# Designing a minibinder for Protein MIX23

The target is Protein MIX23 from Triatominae: MECGDFLEFQDILKKMRDVDDKIVYALNASVPSPSFRSEINPTQTCEELYNKLQENHDDREKSIRNCIFNTADKIRGLKEKRASGDVDLSVAKLLNQEQTKLRLLKSELNVEEVVRNRSLKLYYERCRGFYKPKNWNLK

Starting binder: SMTKIILAIISILQALAASGILRNEEKAERRAIRALRAKVKKLPPAERRLYRRHRPKIERAIRRLIKSLQ

Co-folded model of the target and the binder:
């Protein structure tokens, strides 16, 4: 996942979160066919779904943190150019843009933790009778 | 059990989302179904039989999911 345009990056994150939510919803809302529903092992599905959801959250968090690192590194370079006496307006404009992007990315990291907790609550409501994860930490 | 097929669907849709392909409904549907069929070929015989039995329903569900993600 690219750390490019922030709005594009944010849209990708929203769709990835939505995929997870839609799958959990689809499992809880019966597929119309009773024969299809009877093919689901609830204990196995809940165990593997938990692991998959945590993996997906961790992947998004890593992508956000990588983008924060890259953006902070770019800001450092621009500040060094300014400190060396470069008064070019393009440097000042780009610095402002990257500083704004960094603030938005840090906010996205907070959003990801909120989404994680909401997703775990939704998961827990569906799976509590079938599987309890080893490191269950809802906070 | 349908568990392995469900996990494959999640992985495929996440990859399409991460690459930006989910923005294009028709392309996303083609890619998702092709990828799922390929992943199912590598699953144990029981899961392959389940996929064949329910293929129209599973593929229709994927198209509905992708449409809802637009």

Every structure and binding outcome here is a computed prediction, not a measurement.

## Ile6 to Arg

Q: Binder Ile6, in helix 1, grazes target Ile23, Leu27 and Ile40. If we make it Arg, do we lose affinity?

A: Yes, predicted affinity falls sharply. Arg6 reaches target Leu27, Ser33 and Glu39, but binder Ser1 and Met2 lose contacts. A long, charged side chain probably suits this greasy patch poorly.

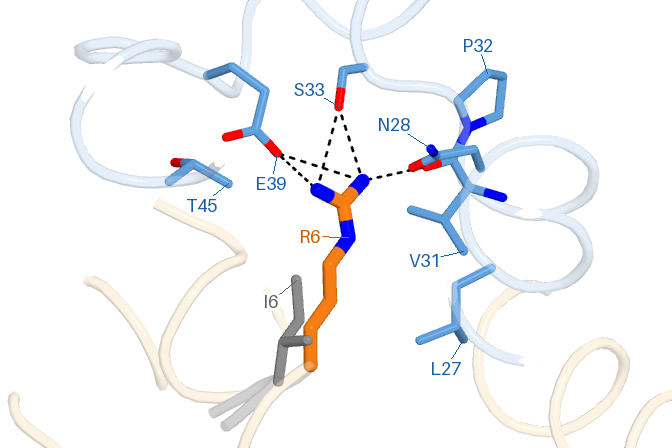
Ile6 to Arg near target Leu27, Ser33 and Glu39, with the old side chain gray, the new orange and target residues blue. In every panel, a dashed line is a polar contact in that particular model; the description keeps to bonds found in a majority of the models.

## Met2 to Val

Q: Binder Met2 rests against target Phe36 and Glu39. What would you expect from Val?

A: Expect weaker binding. Val2 touches target Phe36 and Ile40, but packing against Glu39 disappears. Methionine's reach may matter.

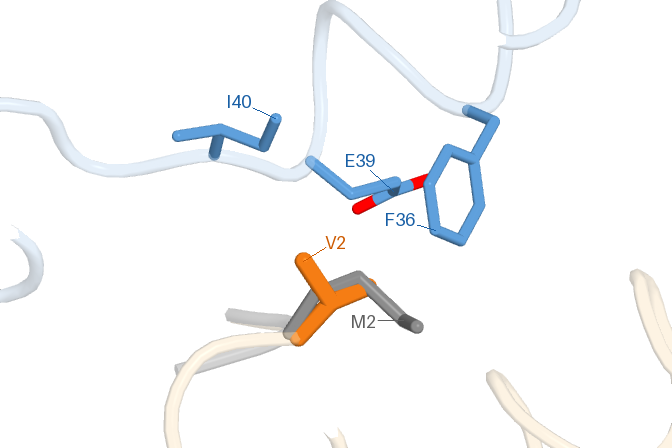
Met2 to Val near target Phe36, Glu39 and Ile40.

## Leu22 to Thr, Arg23 to Val, Leu69 to Phe

Q: In a binder loop, Leu22 brushes target Lys15 and Val19, and Arg23 pairs with Asp11. Binder Leu69 contacts target Lys15, Asp18, Val19 and Lys22. Can you tell whether Thr22, Val23 and Phe69 damage the interface?

A: Yes, binding likely suffers badly. Both loop positions disengage, and Phe69 keeps only target Val19 and Lys22. No mutation can be singled out.

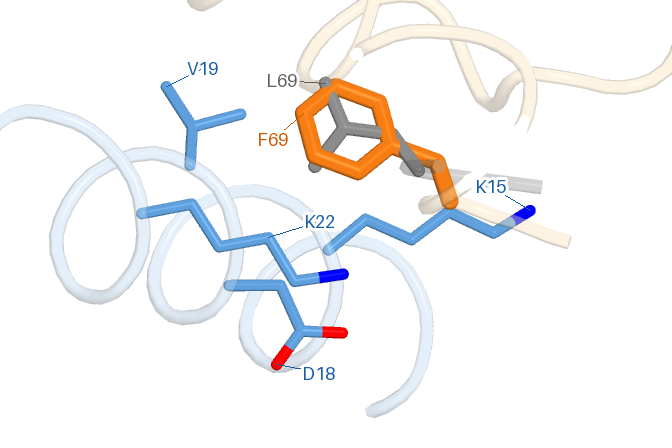
Leu69 to Phe near target Lys15, Asp18, Val19 and Lys22.

## Leu13 to Trp

Q: Binder Leu13, in helix 1, lies against target Val19. Does Trp cost affinity?

A: Yes, predicted affinity drops steeply. No reliable bound arrangement emerges, so crowding by the large ring is only a guess.

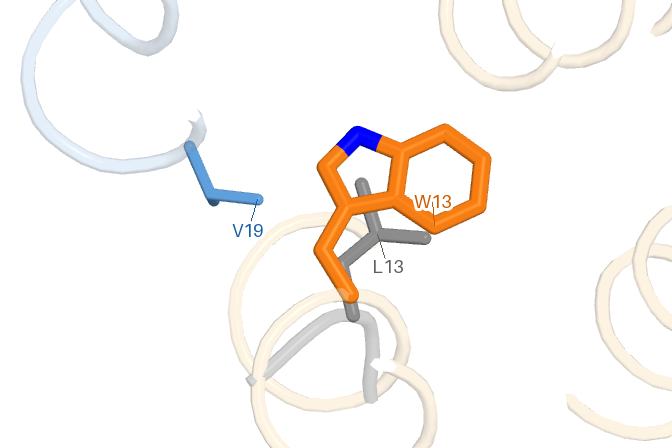
Leu13 to Trp near target Val19.

## Thr3 to Gln, Ser11 to Glu, Leu50 to Pro

Q: Binder Thr3 touches target Gln44, Thr45 and Glu48, Ser11 hydrogen-bonds to Lys52, and Leu50 meets Glu39. What would you expect from Gln3, Glu11 and Pro50?

A: Expect much weaker binding. Glu11 forms a salt bridge with target Lys52, but Gln3 retains only Gln44. Pro50 may also distort helix 3.

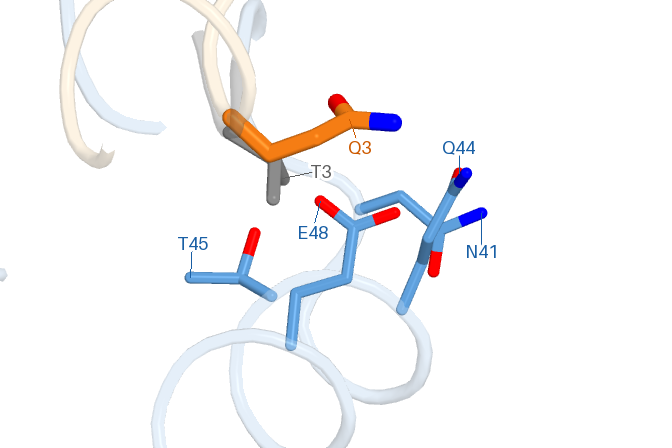
Thr3 to Gln near target Gln44, Thr45 and Glu48.

## Leu65 to Phe

Q: Binder Leu65, in helix 3, leans on target Lys22. Would Phe damage the interface?

A: Yes, binding likely suffers. Phe65 adds target Val19 and Ile23, yet binder Ser1 and Leu7 lose contacts. The ring may nudge helix 1 aside.

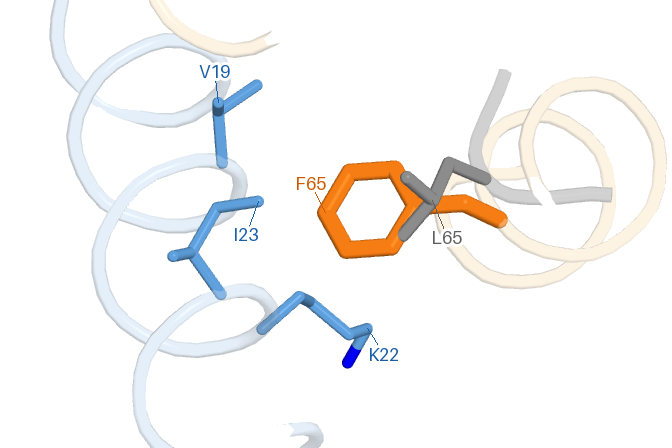
Leu65 to Phe near target Val19, Lys22 and Ile23.

## Arg23 to Tyr, His54 to Arg, Ile58 to Val

Q: Binder Arg23 pairs with target Asp11, His54 touches Ser35, Phe36 and Glu39, and Ile58 meets Phe36. With Tyr23, Arg54 and Val58, do we lose affinity?

A: Yes, predicted affinity falls. Arg54 forms a salt bridge with target Glu39, while Tyr23 and Val58 make no lasting contact. Reduced packing around target Phe36 may contribute.

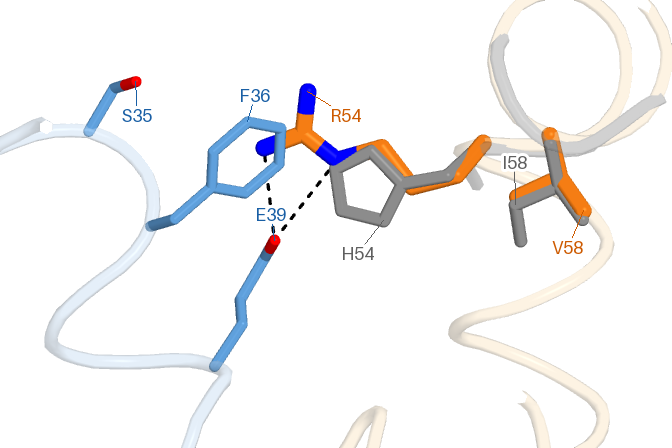
His54 to Arg and Ile58 to Val near target Ser35, Phe36 and Glu39.

## Arg23 to Phe

Q: Binder Arg23 forms a salt bridge with target Asp11. What would you expect from Phe?

A: Expect stronger binding. Phe23 lies against target Asp11 and Lys15, and binder Leu22 settles onto Lys15. Covering their carbon chains may outweigh an exposed salt bridge, although the similar Tyr failed to engage in the preceding combination. This becomes the template, the design that later mutations build on.

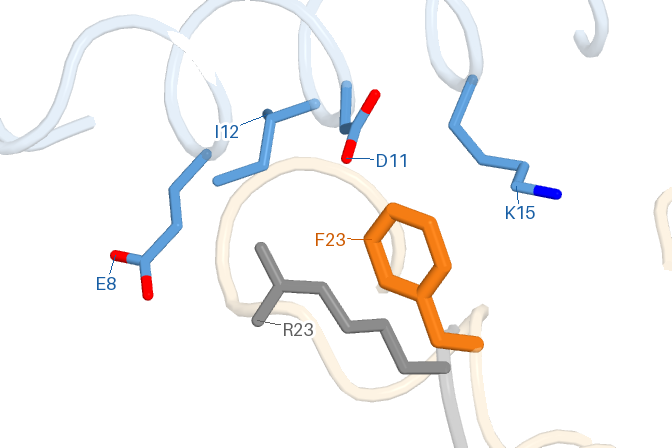
Arg23 to Phe near target Asp11, Ile12 and Lys15.

## Ala61 to Phe

Q: Binder Ala61, in helix 3, has no lasting target contact. Would Phe damage the interface?

A: No, it likely benefits binding. Phe61 reaches target Ala26, probably filling space that alanine leaves empty. The template now carries Phe23 and Phe61.

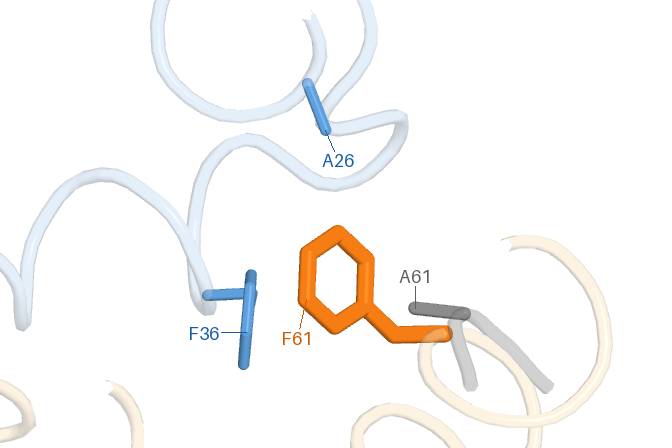
Ala61 to Phe near target Ala26 and Phe36.

## Leu50 to Trp

Q: Binder Leu50 sits against target Glu39. If we make it Trp, do we lose affinity?

A: Yes, predicted affinity falls. Trp50 hydrogen-bonds to target Glu39, but binder Ser1 and Met2 lose their hydrogen bonds. The ring may displace the binder's N-terminus.

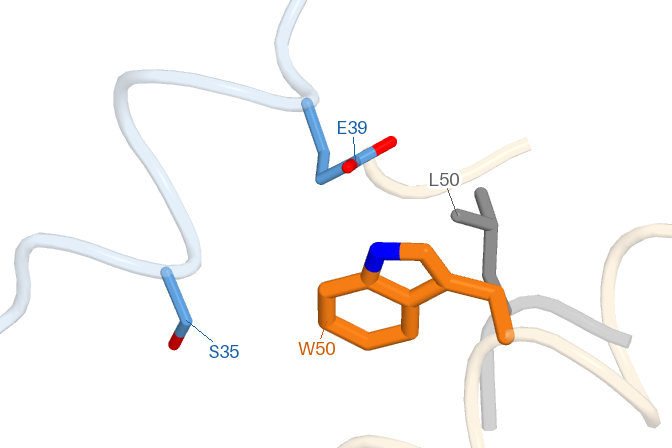
Leu50 to Trp near target Ser35 and Glu39.

## Arg53 to Asn

Q: Binder Arg53 forms a salt bridge with target Glu39. What would you expect from Asn?

A: Expect roughly unchanged binding. Asn53 loses the contact, suggesting that this bridge contributes little. The template keeps Arg53.

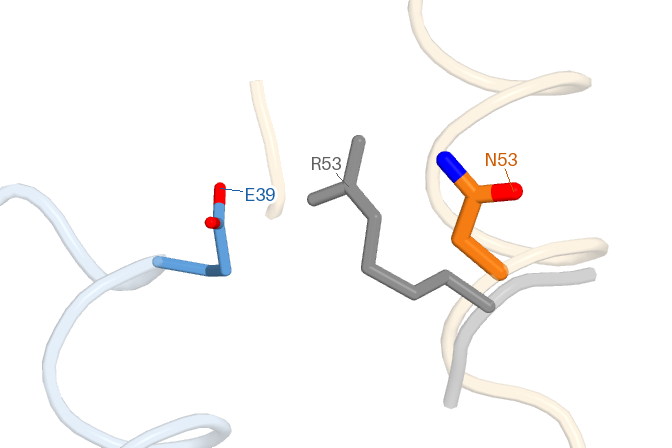
Arg53 to Asn near target Glu39.

## Leu7 to Glu

Q: Binder Leu7, in helix 1, nestles against target Glu48 and Lys52. Would Glu damage the interface?

A: Yes, binding likely suffers badly. Glu7 gives up that packing and sits near target Glu48, where like charges probably repel.

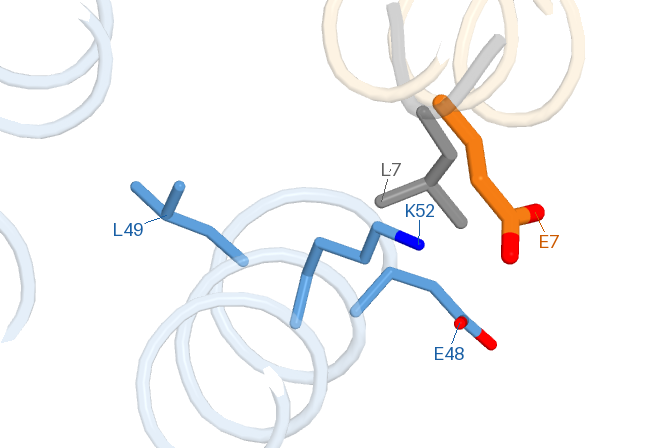
Leu7 to Glu near target Glu48, Leu49 and Lys52.

## Phe23 to Arg, Lys27 to Pro, Lys57 to Asp

Q: Binder Phe23 covers target Asp11 and Lys15, Lys27 makes no steady contact, and Lys57 hydrogen-bonds to Ser33 and Ser35. Do Arg23, Pro27 and Asp57 cost affinity?

A: Yes, predicted affinity falls. Asp57 engages target Pro32, Ser33 and Phe36, while Arg23 regains its salt bridge. Undoing the favorable Phe23 probably hurts, and Pro27 may strain helix 2.

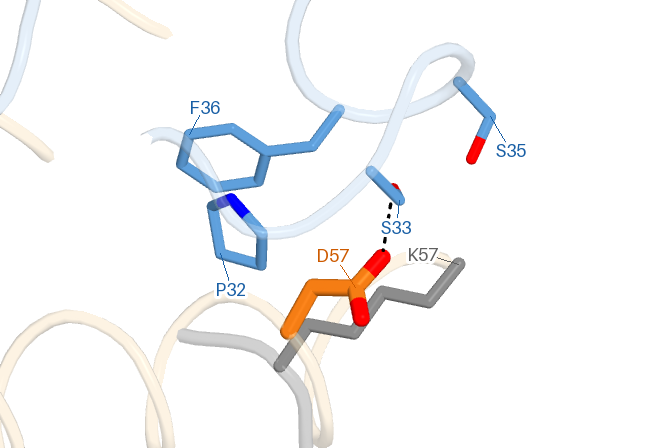
Lys57 to Asp near target Pro32, Ser33, Ser35 and Phe36.

## Ser11 to Thr, Ala18 to Leu, Leu50 to Met

Q: Binder Ser11 hydrogen-bonds to target Lys52, Ala18 skims Met1, Ile12 and Met16, and Leu50 meets Glu39. What would you expect from Thr11, Leu18 and Met50?

A: Expect weaker binding. Thr11 and Met50 keep the same partners, and Leu18 rests on target Met1. These contacts do not explain the decline.

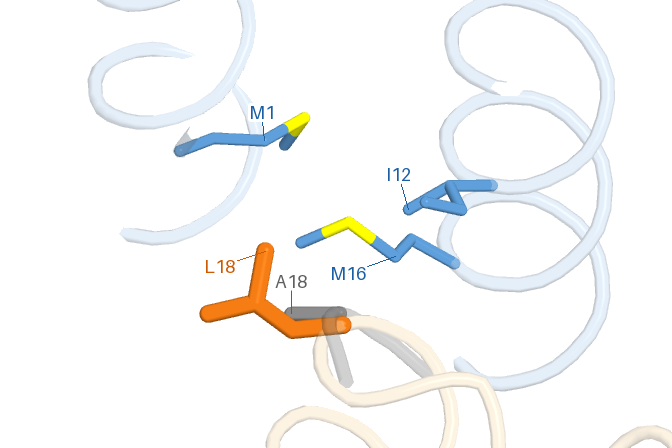
Ala18 to Leu near target Met1, Ile12 and Met16.

## Ala35 to Glu, His54 to Asn, Ser68 to Ala

Q: Binder Ala35 has no steady contact, His54 touches target Ser35 and Glu39, and Ser68 meets Lys22. Would Glu35, Asn54 and Ala68 damage the interface?

A: Yes, binding likely suffers. Ala68 keeps its contact and Glu35 makes none, but Asn54 only brushes target Glu39. Losing histidine's packing is a plausible, unisolated cause.

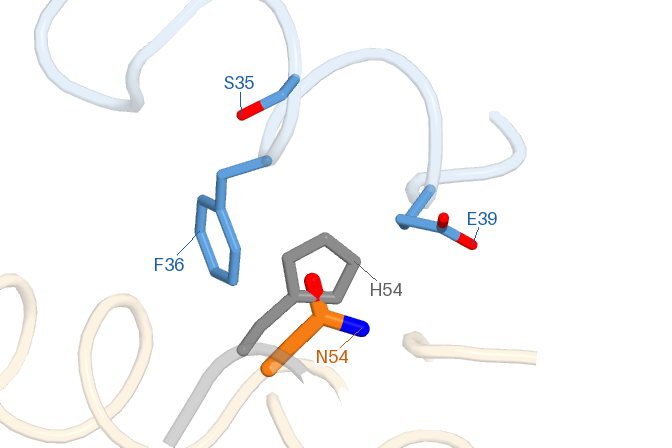
His54 to Asn near target Ser35, Phe36 and Glu39.

## Gln14 to Glu

Q: Binder Gln14 hydrogen-bonds to target Asp20 and the Met16 backbone, while touching Met16, Val19 and Asn56. With Glu, do we lose affinity?

A: Yes, predicted affinity falls sharply. Packing survives, but both hydrogen bonds vanish. Charged glutamate cannot donate them as the amide does, and it probably repels target Asp20.

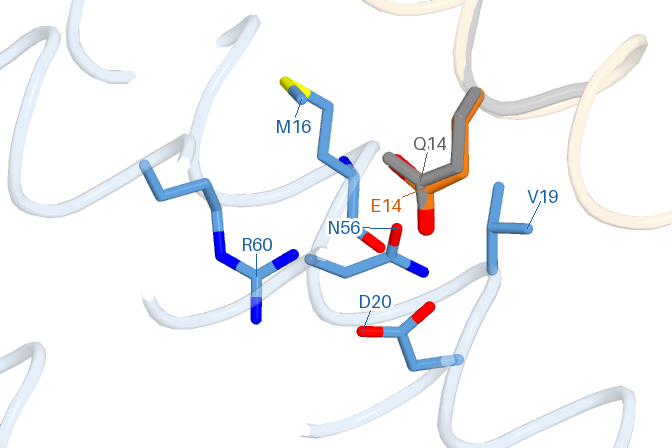
Gln14 to Glu near target Met16, Val19, Asp20 and Asn56.

## Lys39 to Ala, Lys57 to Asp, Arg64 to Asp

Q: Binder Lys39 and Arg64 make no steady contact, while Lys57 hydrogen-bonds to target Ser33 and Ser35. What would you expect from Ala39, Asp57 and Asp64?

A: Expect stronger binding. Asp57 bonds to target Ser33, and both Asp57 and binder Phe61 rest against Pro32 and Phe36. Ala39 and Asp64 stay out of contact. Closer packing may help, but Asp57 also appears in an earlier unfavorable combination, so credit belongs to the group. All three join the template.

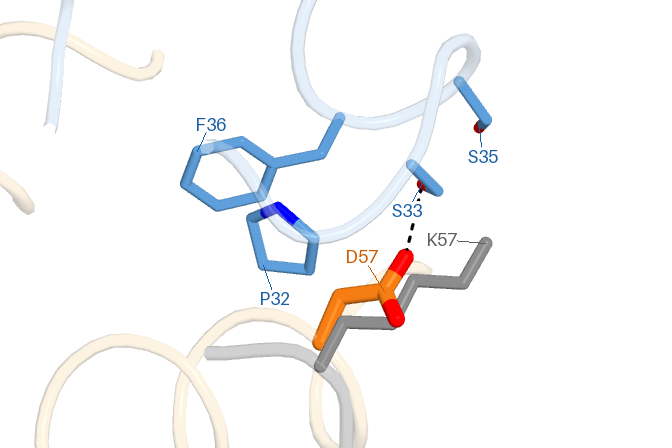
Lys57 to Asp near target Pro32, Ser33, Ser35 and Phe36.

## Ile10 to Leu

Q: Binder Ile10, in helix 1, lies against target Ile23 and Lys52. Would Leu damage the interface?

A: No, binding likely holds. Leu10 keeps both partners, probably because its size and hydrophobicity are similar. The template retains Ile10.

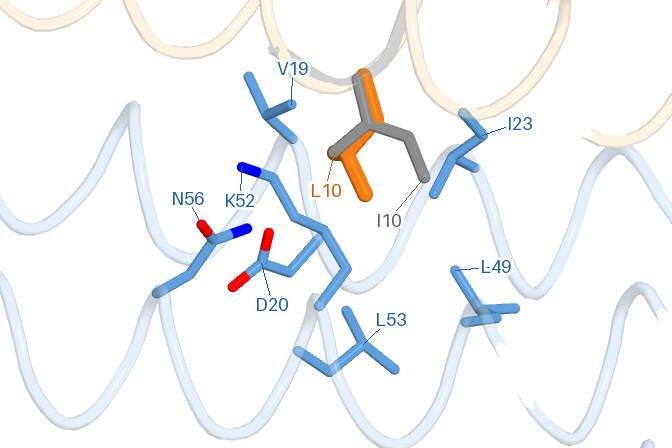
Ile10 to Leu near target Ile23 and Lys52.

## The final design

The best design carries Phe23, Ala39, Asp57, Phe61 and Asp64. It has a confidently modelled interface and is predicted to bind far better than the start.

Final binder: SMTKIILAIISILQALAASGILFNEEKAERRAIRALRAAVKKLPPAERRLYRRHRPDIERFIRDLIKSLQ

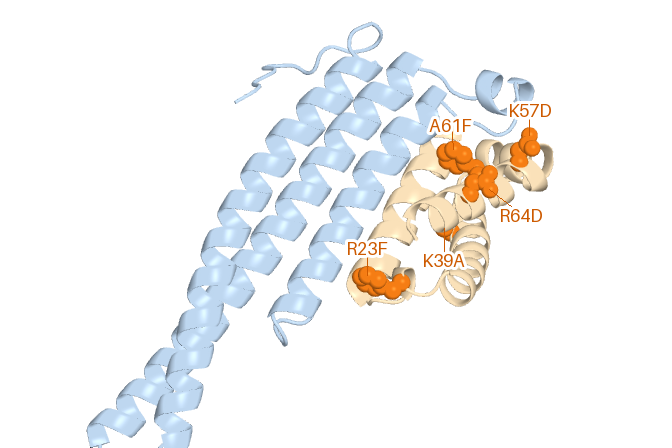
The final complex, with the target pale blue, the binder pale orange and side chains that differ from the start as orange spheres.

## What this target wants

The predictions favor keeping binder helix 1 largely intact. That means Met2 against target Phe36, moderately sized hydrophobic side chains at binder positions 6, 7, 10 and 13, and the Gln14 amide donating hydrogen bonds to target Met16 and Asp20.

They favor Phe at binder position 23, over target Asp11 and Lys15, and at 61, over target Ala26, Pro32 and Phe36. Leu is preferred to the larger rings tried at 50 and 65. His54, Asp57 and Leu69 contribute contacts, though their individual worth is untested.

The predictions argue against Arg at binder position 6, Trp at 13, and acidic side chains facing target Asp20 or Glu48. Close packing generally appears more valuable here than an added salt bridge.